# Fitting a minibinder to a MarR family regulator

The surface this binder covers is mostly helical, with greasy patches of leucine, tryptophan, phenylalanine and alanine set among polar side chains and exposed backbone. It belongs to a MarR family transcriptional regulator from Rothia. The binder, 66 residues long, meets it with its first and third helices, a long central loop and an acidic N-terminal tail.

Target sequence: MSVSKFANPGADSPGFVLWKLTQRWQRAVADALEPLGVTQTQFVILACAYWLTQKTESVQQIDIAKAAGMDAQMVSDVLRRLEKSELVQRVSNPTDGRSKNVLLTDAGQDIAIRAIPAVEQVDAQFFGTMRSTTLADLRAALER

Starting binder: DDEDELTPEEQIEWMRLFLELLSEGGPRRFIERYGFDPENPFFNPDNMSLGSMLMAAKIALRKMRS

Predicted structure:
């Protein structure tokens, strides 16, 4: 349907268009992750954990926080939820209770391997057809 | 789901942070300012996707609220 040809999206302010874009993108990511049983924040932490486990034998909660750019307490809270969902395991260091190792379970690794491309596909679907002039216009508005 | 909900005020700030990322040199300044690992392929400042920018902006917003 070419309704957009007769609708005037140019009459919408750039702020309203951006707001709608972020809402629709957020919904699409949530929809892509729903069959996998994880939220967007859980996905980011799981994906960062997966990436780190491909690079090093020992991954700690603080490593995940640094990778994800997240506050350590937030990461701890999300990891507790992921542990409850049996996607990760946390192993306390007997000599340092704040230094917890994080292991992906088989289920957690399977979810990460499936979730990463699912989210990348949403990104491609939303932005892969965006014209470079549209992005340049948004950038120009910010720099004025 | 609770961790992903934003108030109207937070949605405005989320958009502002996303727009900061879109500015020239924005991704590298953002990663340094908000403490993201530049080696993480999801937040690579030399090739950050728009989806990754939206995610990074939301993460930074949450960090400012803690």
């Amino acid at each position: 349907m070419s309704v957009s040809k007769f609708a005037n999206p140019g009459a919408d302010s750039p702020g309203f268009v951006l707001w709608k874009l972020t809402q629709r993108w957020q919904r699409a990511v949530a929809d892509a992750l729903e069959p996998l049983g994880v939220t967007q924040t859980q996905f980011v932490i799981l994906a960062c954990a997966y990436w780190l486990t491909q690079k090093t034998e020992s991954v700690q909660q603080i490593d995940i926080a640094k990778a994800a750019g997240m506050d350590a307490q937030m990461v701890s809270d999300v990891l507790r939820r992921l542990e409850k969902s049996e996607l990760v395991q946390r192993v306390s260091n007997p000599t340092d209770g704040r230094s917890k190792n994080v292991l992906l379970t088989d289920a957690g690794q399977d979810i990460a391997i499936r979730a990463i491309p699912a989210v990348e596909q949403v990104d491609a679907q939303f932005f892969g057809t965006m014209r470079s002039t549209t992005l340049a216009d948004l950038r120009a508005a910010l720099e004025r | 789901d609770d961790e992903d909900e934003l108030t109207p005020e937070e949605q405005i700030e989320w958009m502002r942070l996303f727009l900061e990322l879109l500015s020239e040199g924005g991704p590298r300044r953002f990663i340094e300012r908000y403490g993201f690992d530049p080696e993480n392929p999801f937040f690579n400042p030399d090739n950050m996707s728009l989806g990754s920018m939206l995610m990074a902006a939301k993460i930074a917003l949450r960090k400012m609220r803690s």

All structures and outcomes here are computed predictions, plausible but untested by experiment. Each trial makes one or more substitutions in the best design so far. Residues belong to the binder unless identified as the target's.

## The helical core and the central loop

Carrying L54→F, the binder is predicted to bind far worse than the starting design. L54, on the third helix, nestles against target T22, W25 and F127. With phenylalanine there, the binder cannot be placed reliably, which suggests that a flat, rigid ring is a poor match for the shape of this pocket.

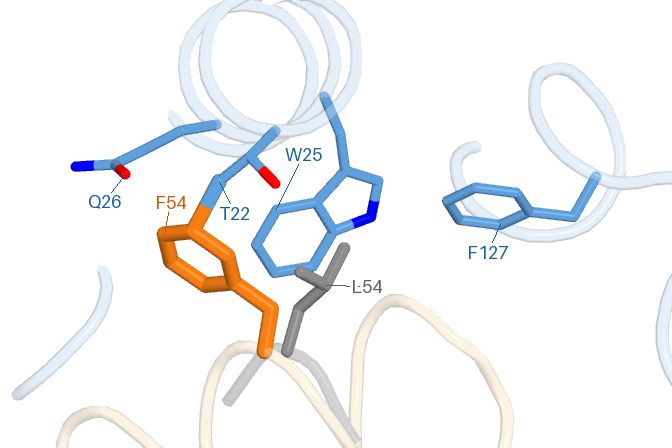
L54→F beside target T22, W25, Q26 and F127, with the old side chain gray, the new one orange and target residues blue. Here and below, any dashes link polar atoms that lie close in one sampled model; only those that persist from model to model count as bonds in the text.

N40→R makes predicted binding far weaker. From the central loop, N40 rests on target W51 and hydrogen-bonds to the backbone of target A67. The variant yields no trustworthy structure, but a long, charged arginine probably cannot reproduce the short amide's close fit.

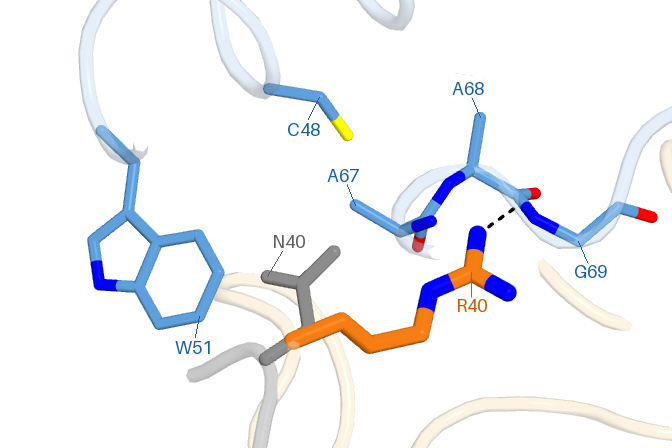
N40→R with target C48, W51, A67, A68 and G69.

When M15→F is introduced, the modelled complex is tighter. On the first helix, methionine touches target L18 and W19; phenylalanine keeps those partners and reaches target T22, plausibly because its ring covers more of this largely nonpolar face. F18 also gains contact with target T22, while L19 and L22 give up some packing. This becomes the best design so far, and F15 is carried forward.

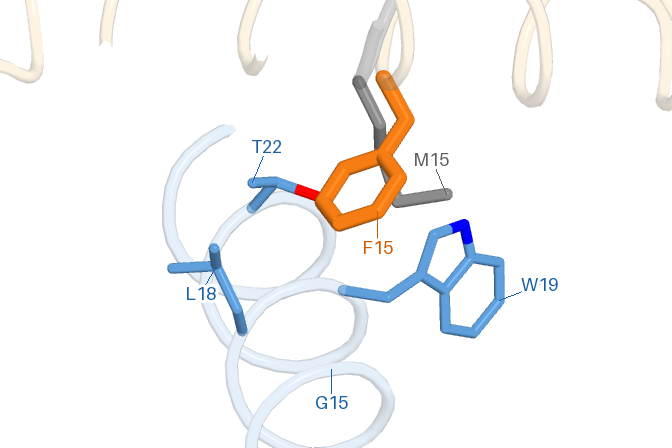
M15→F with target G15, L18, W19 and T22.

## The rim and the outer faces

In this binder, Q11→N has little effect on predicted binding. Q11, on the first helix, now only grazes target W19 and Q23, whereas the shorter asparagine lies against the former and hydrogen-bonds to the latter. The closer contacts bring no clear benefit, so Q11 stays.

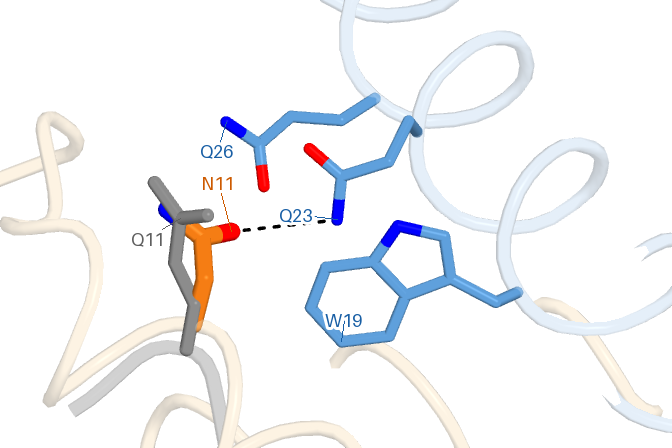
Q11→N with target W19, Q23 and Q26.

Carrying L21→M, E32→R and R65→L, the binder is expected to bind much like the best design so far. These positions, one on each helix, have no lasting contact with the target before or after, which probably explains the indifference. The combination is set aside.

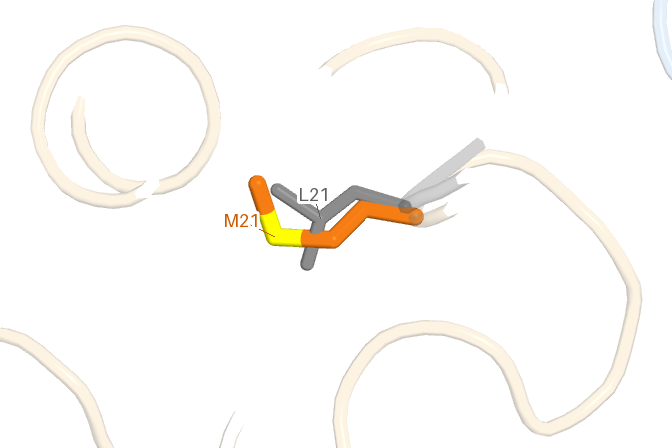
L21→M, with no target residue near enough to draw.

## The central loop and the start of the third helix

Together, F36→Y, N40→L and G51→R make computed binding far weaker. Beforehand, F36 covers target A68 and G69, N40 bonds to the backbone of target A67, and the backbone of G51 bonds to target D123. Afterward, no dependable arrangement emerges. An added hydroxyl, a lost amide or crowding at the former glycine could each contribute, and this trial cannot separate them.

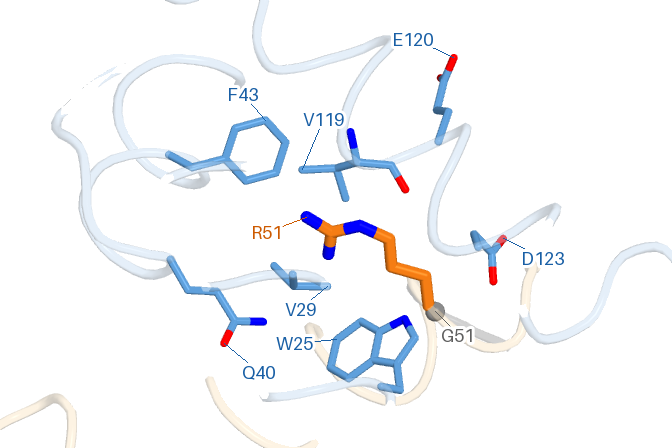
G51→R, with the variant laid onto the earlier design's pose, among target W25, V29, Q40, F43, V119, E120 and D123.

When F36→I is introduced, the predicted complex is weaker. Isoleucine still touches target G69 but loses target A68. Those small residues offer a shallow surface, which a flat ring likely covers better than a branched side chain does.

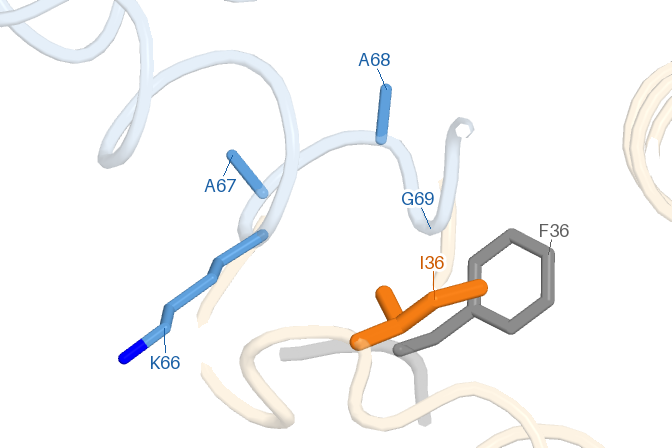
F36→I with target K66, A67, A68 and G69.

Introduced near the start of the third helix, S52→Q has essentially no effect on modelled binding. Serine has no regular partner on the target, and glutamine merely brushes target D123, apparently too lightly to matter. S52 is retained.

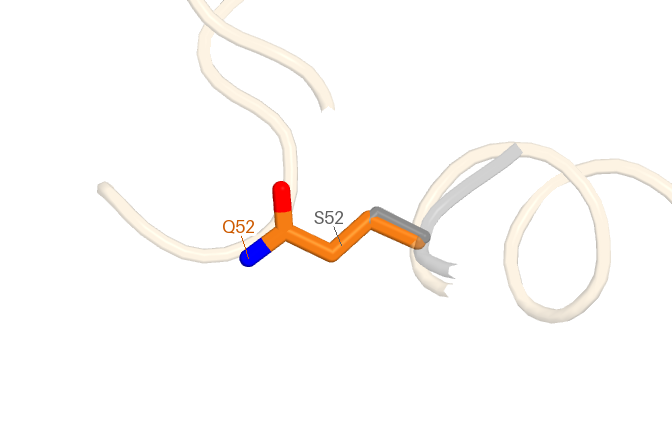
S52→Q, with no target residue close enough to show.

## The nonpolar patches and the acidic tail

Carrying D4→K, F15→L and L54→F, the binder is predicted to bind far worse than the best design so far. The substitutions reverse a charge beside target Q40 and T41, remove the ring lying on target L18, W19 and T22, and reshape the side chain facing target W25 and F127. The new contacts cannot be read with confidence. L54→F was very damaging alone and may be explanation enough, leaving the roles of K4 and L15 unknown.

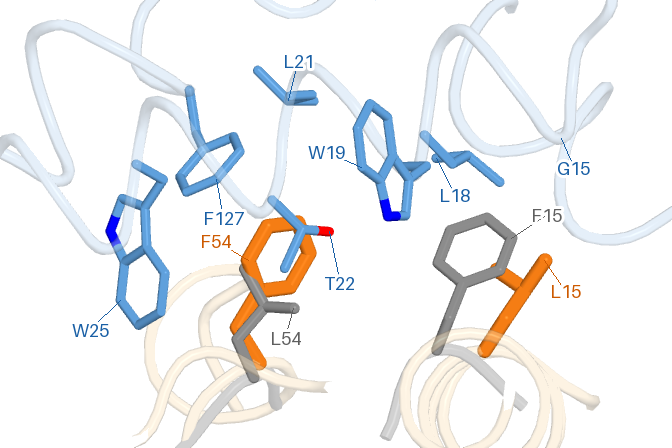
L54→F and F15→L with target G15, L18, W19, L21, T22, W25 and F127.

F36→Y on its own makes predicted binding far weaker, leaving no reliable binding geometry. Tyrosine adds only a hydroxyl to the ring that sits on target A68 and G69. That group may lack room, or be buried without a hydrogen-bond partner. This substitution could by itself account for the loss seen when it accompanied N40→L and G51→R.

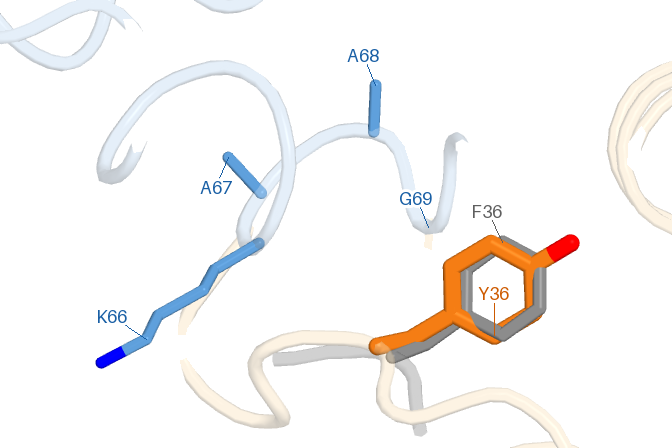
F36→Y with target K66, A67, A68 and G69.

With L54→W introduced, the computed complex is far weaker, and the binder's position becomes uncertain. Tryptophan is hydrophobic, but like phenylalanine it seems unable to fit the space that leucine occupies among target T22, W25 and F127.

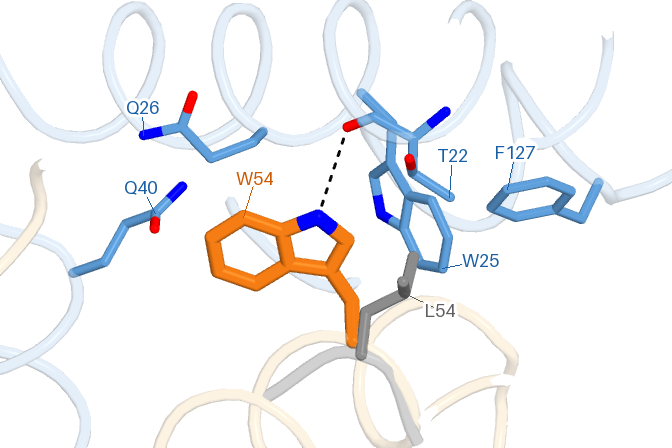
L54→W with target T22, W25, Q26, Q40 and F127.

Placed in the first helix, F18→H severely impairs predicted binding. Phenylalanine leans on target L18 and T22, while the histidine variant finds no convincing placement. Histidine's smaller, polar ring is costlier to pull out of water, which probably makes it a poor partner for this patch.

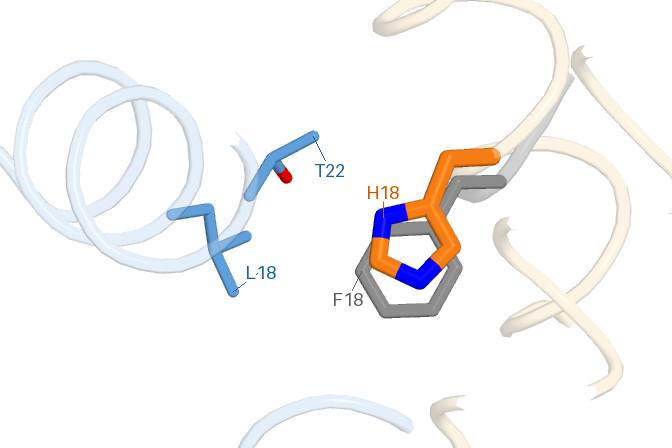
F18→H with target L18 and T22.

Carrying D4→Q, the binder is expected to bind worse than the best design so far. In the tail, D4 hydrogen-bonds to the backbone of target Q40 and T41 and to the threonine's side chain. Glutamine makes no lasting contact, and the tail rearranges, with D2 taking over from E3 in a salt bridge to target R81. The likely cost is that position 4 no longer holds on to the target.

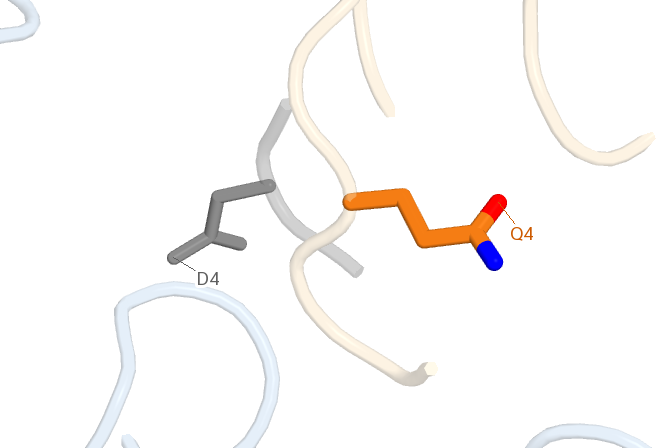
D4→Q, with the old binder laid onto the new pose and no target residue near enough to draw.

L54→I makes modelled binding far weaker, with no credible docked structure. Isoleucine matches leucine in size but branches closer to the backbone and is somewhat less comfortable in a helix. Taken with the aromatic variants, this suggests that the pocket at target T22, W25 and F127 selects for leucine's particular shape.

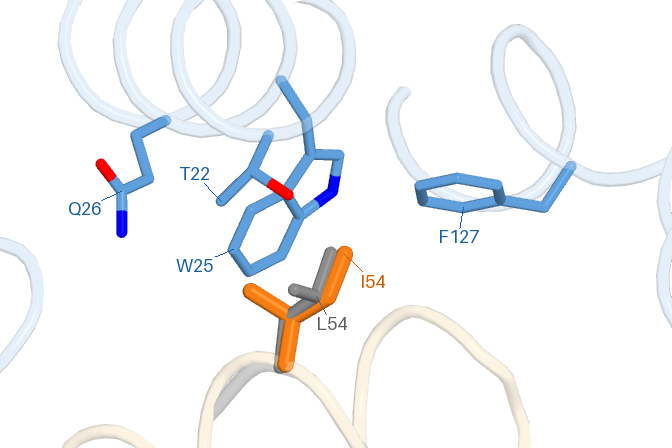
L54→I with target T22, W25, Q26 and F127.

When E3→I is introduced, the predicted complex is weaker. Glutamate hydrogen-bonds to target T39, touches target T41 and forms a salt bridge with target R81. Isoleucine stays against target T41 and bonds to it through its own backbone, but that apparently cannot make up for the lost carboxylate interactions.

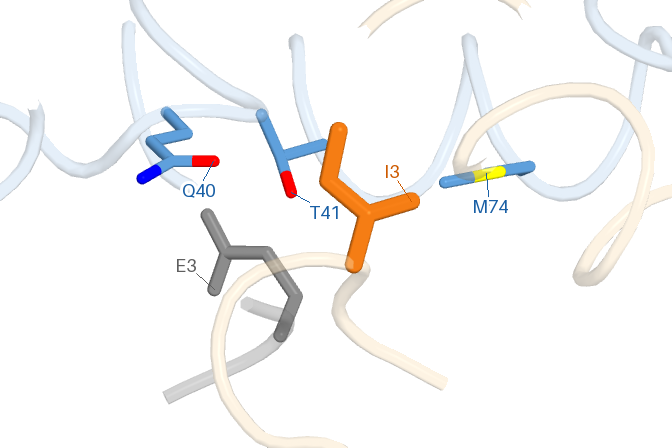
E3→I, with the old binder laid onto the new pose, beside target Q40, T41 and M74.

## The edges of the helices

Introduced late in the third helix, K63→T impairs computed binding. Lysine only skims target G69, while threonine hydrogen-bonds to that residue's backbone. This looks like a gain, so the contacts do not explain the result.

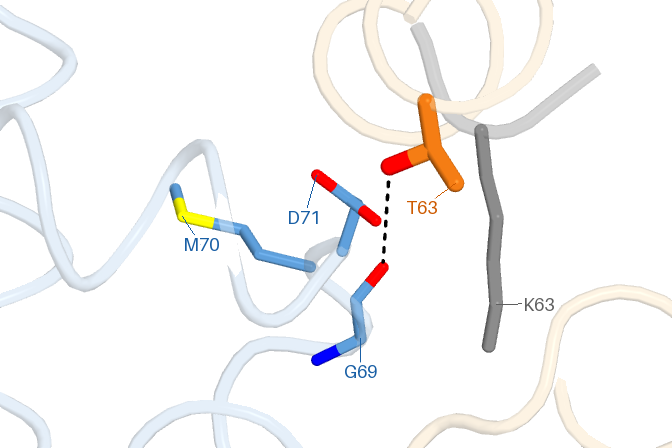
K63→T with target G69, M70 and D71.

Carrying Q11→H, the binder is predicted to bind worse than the best design so far. Histidine settles against target W19, which glutamine only grazes, but farther along the helix F18 loses contact with target L18. The ring may shift the helix enough to spoil more valuable packing.

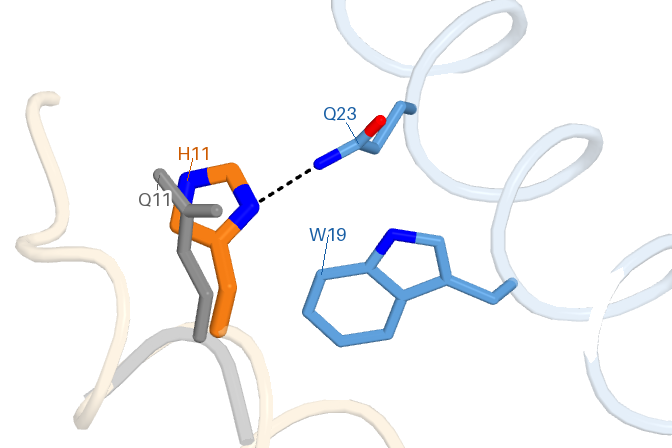
Q11→H with target W19 and Q23.

## From the tail to the helical core

Together, D4→L, L21→M and R65→L make predicted binding stronger. L4 lies against target Q40 and T41 and hydrogen-bonds to the threonine through its own backbone. D2 moves in to bond with the backbone of those target residues, as D4 did before. They begin a helix, where exposed NH groups suit an aspartate, so the tail plausibly keeps its acidic cap while adding nonpolar packing.

M21 and L65 make no sustained contact and had little net effect alongside E32→R. That hints at the tail, but D4→L is never tested alone, so the gain belongs to the set. All three are carried forward in the new best design so far.

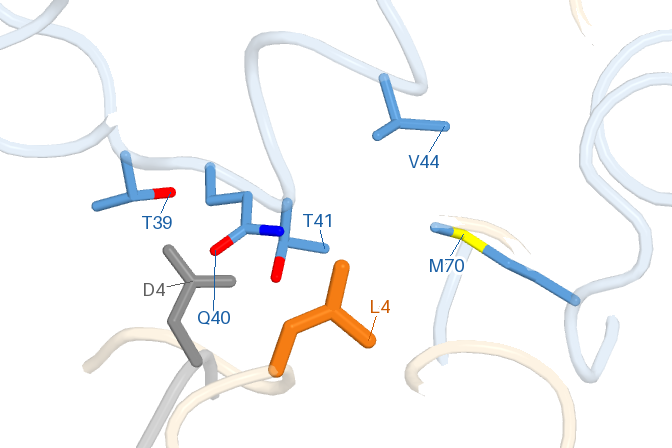
D4→L with target T39, Q40, T41, V44 and M70.

When F15→W, F42→M and G51→V are introduced, the modelled complex is far weaker. W15 gains a hydrogen bond to target T22 but leaves target W19. In the loop, M42 touches target F43 and V44 instead of target A47 and I116. V51 presses against target W25, V122 and D123, without glycine's backbone bond to that aspartate. S49 also loses its bond to target D123, and F18 comes away from target L18 and T22. The disruption is widespread and cannot be assigned to any one substitution.

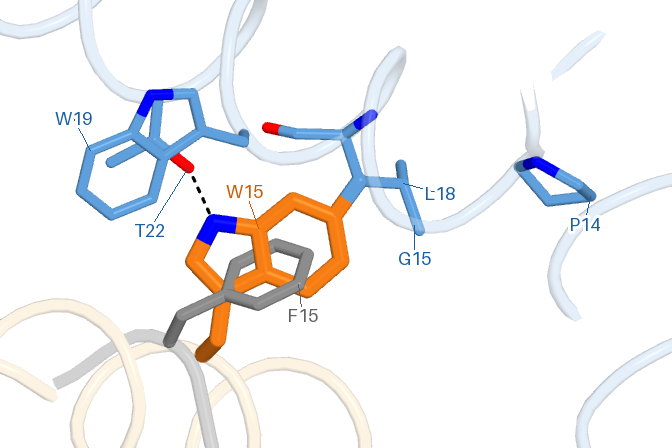
F15→W with target P14, G15, L18, W19 and T22.

## The whole interface

The best design overall carries D4→L, M15→F, L21→M and R65→L. It is predicted to bind far better than the starting design, and its interface is modelled with confidence.

Final binder: DDELELTPEEQIEWFRLFLEMLSEGGPRRFIERYGFDPENPFFNPDNMSLGSMLMAAKIALRKMLS

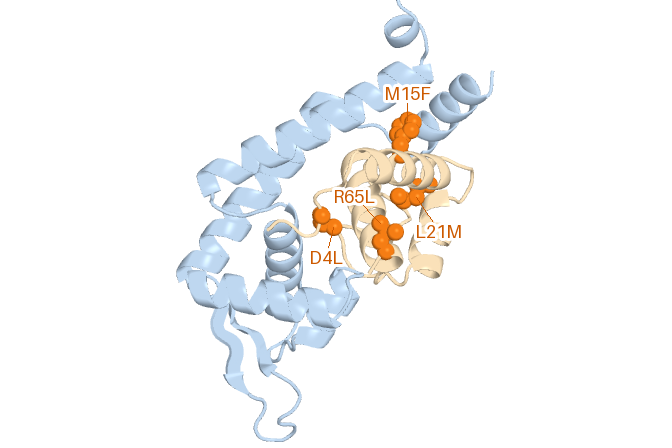
The final complex, with the target pale blue, the binder pale orange and side chains that differ from the start shown as orange spheres.

Against this target, the predictions favor nonpolar side chains of closely matched shape: leucine at 54 against target T22, W25 and F127, phenylalanines at 15 and 18 along target L18 and T22, and phenylalanine at 36 over target A68 and G69. W14, M55 and K58 also sit in the interface, though no trial probes them.

Around that core, the favored design keeps a short amide at 40 for the backbone of target A67, and an acid at 3 for target R81. It also has D2 and L4 at target Q40 and T41, F42 on target A47 and I116, and tiny G51 beside target D123, although their individual contributions are not isolated.

The predictions argue against aromatic rings or isoleucine at 54, histidine at 11 or 18, tyrosine or isoleucine at 36, arginine at 40, isoleucine at 3, glutamine at 4 and threonine at 63. Above all, they favor keeping the exact fit of the core, where even a moved methyl group or an added hydroxyl can be very costly.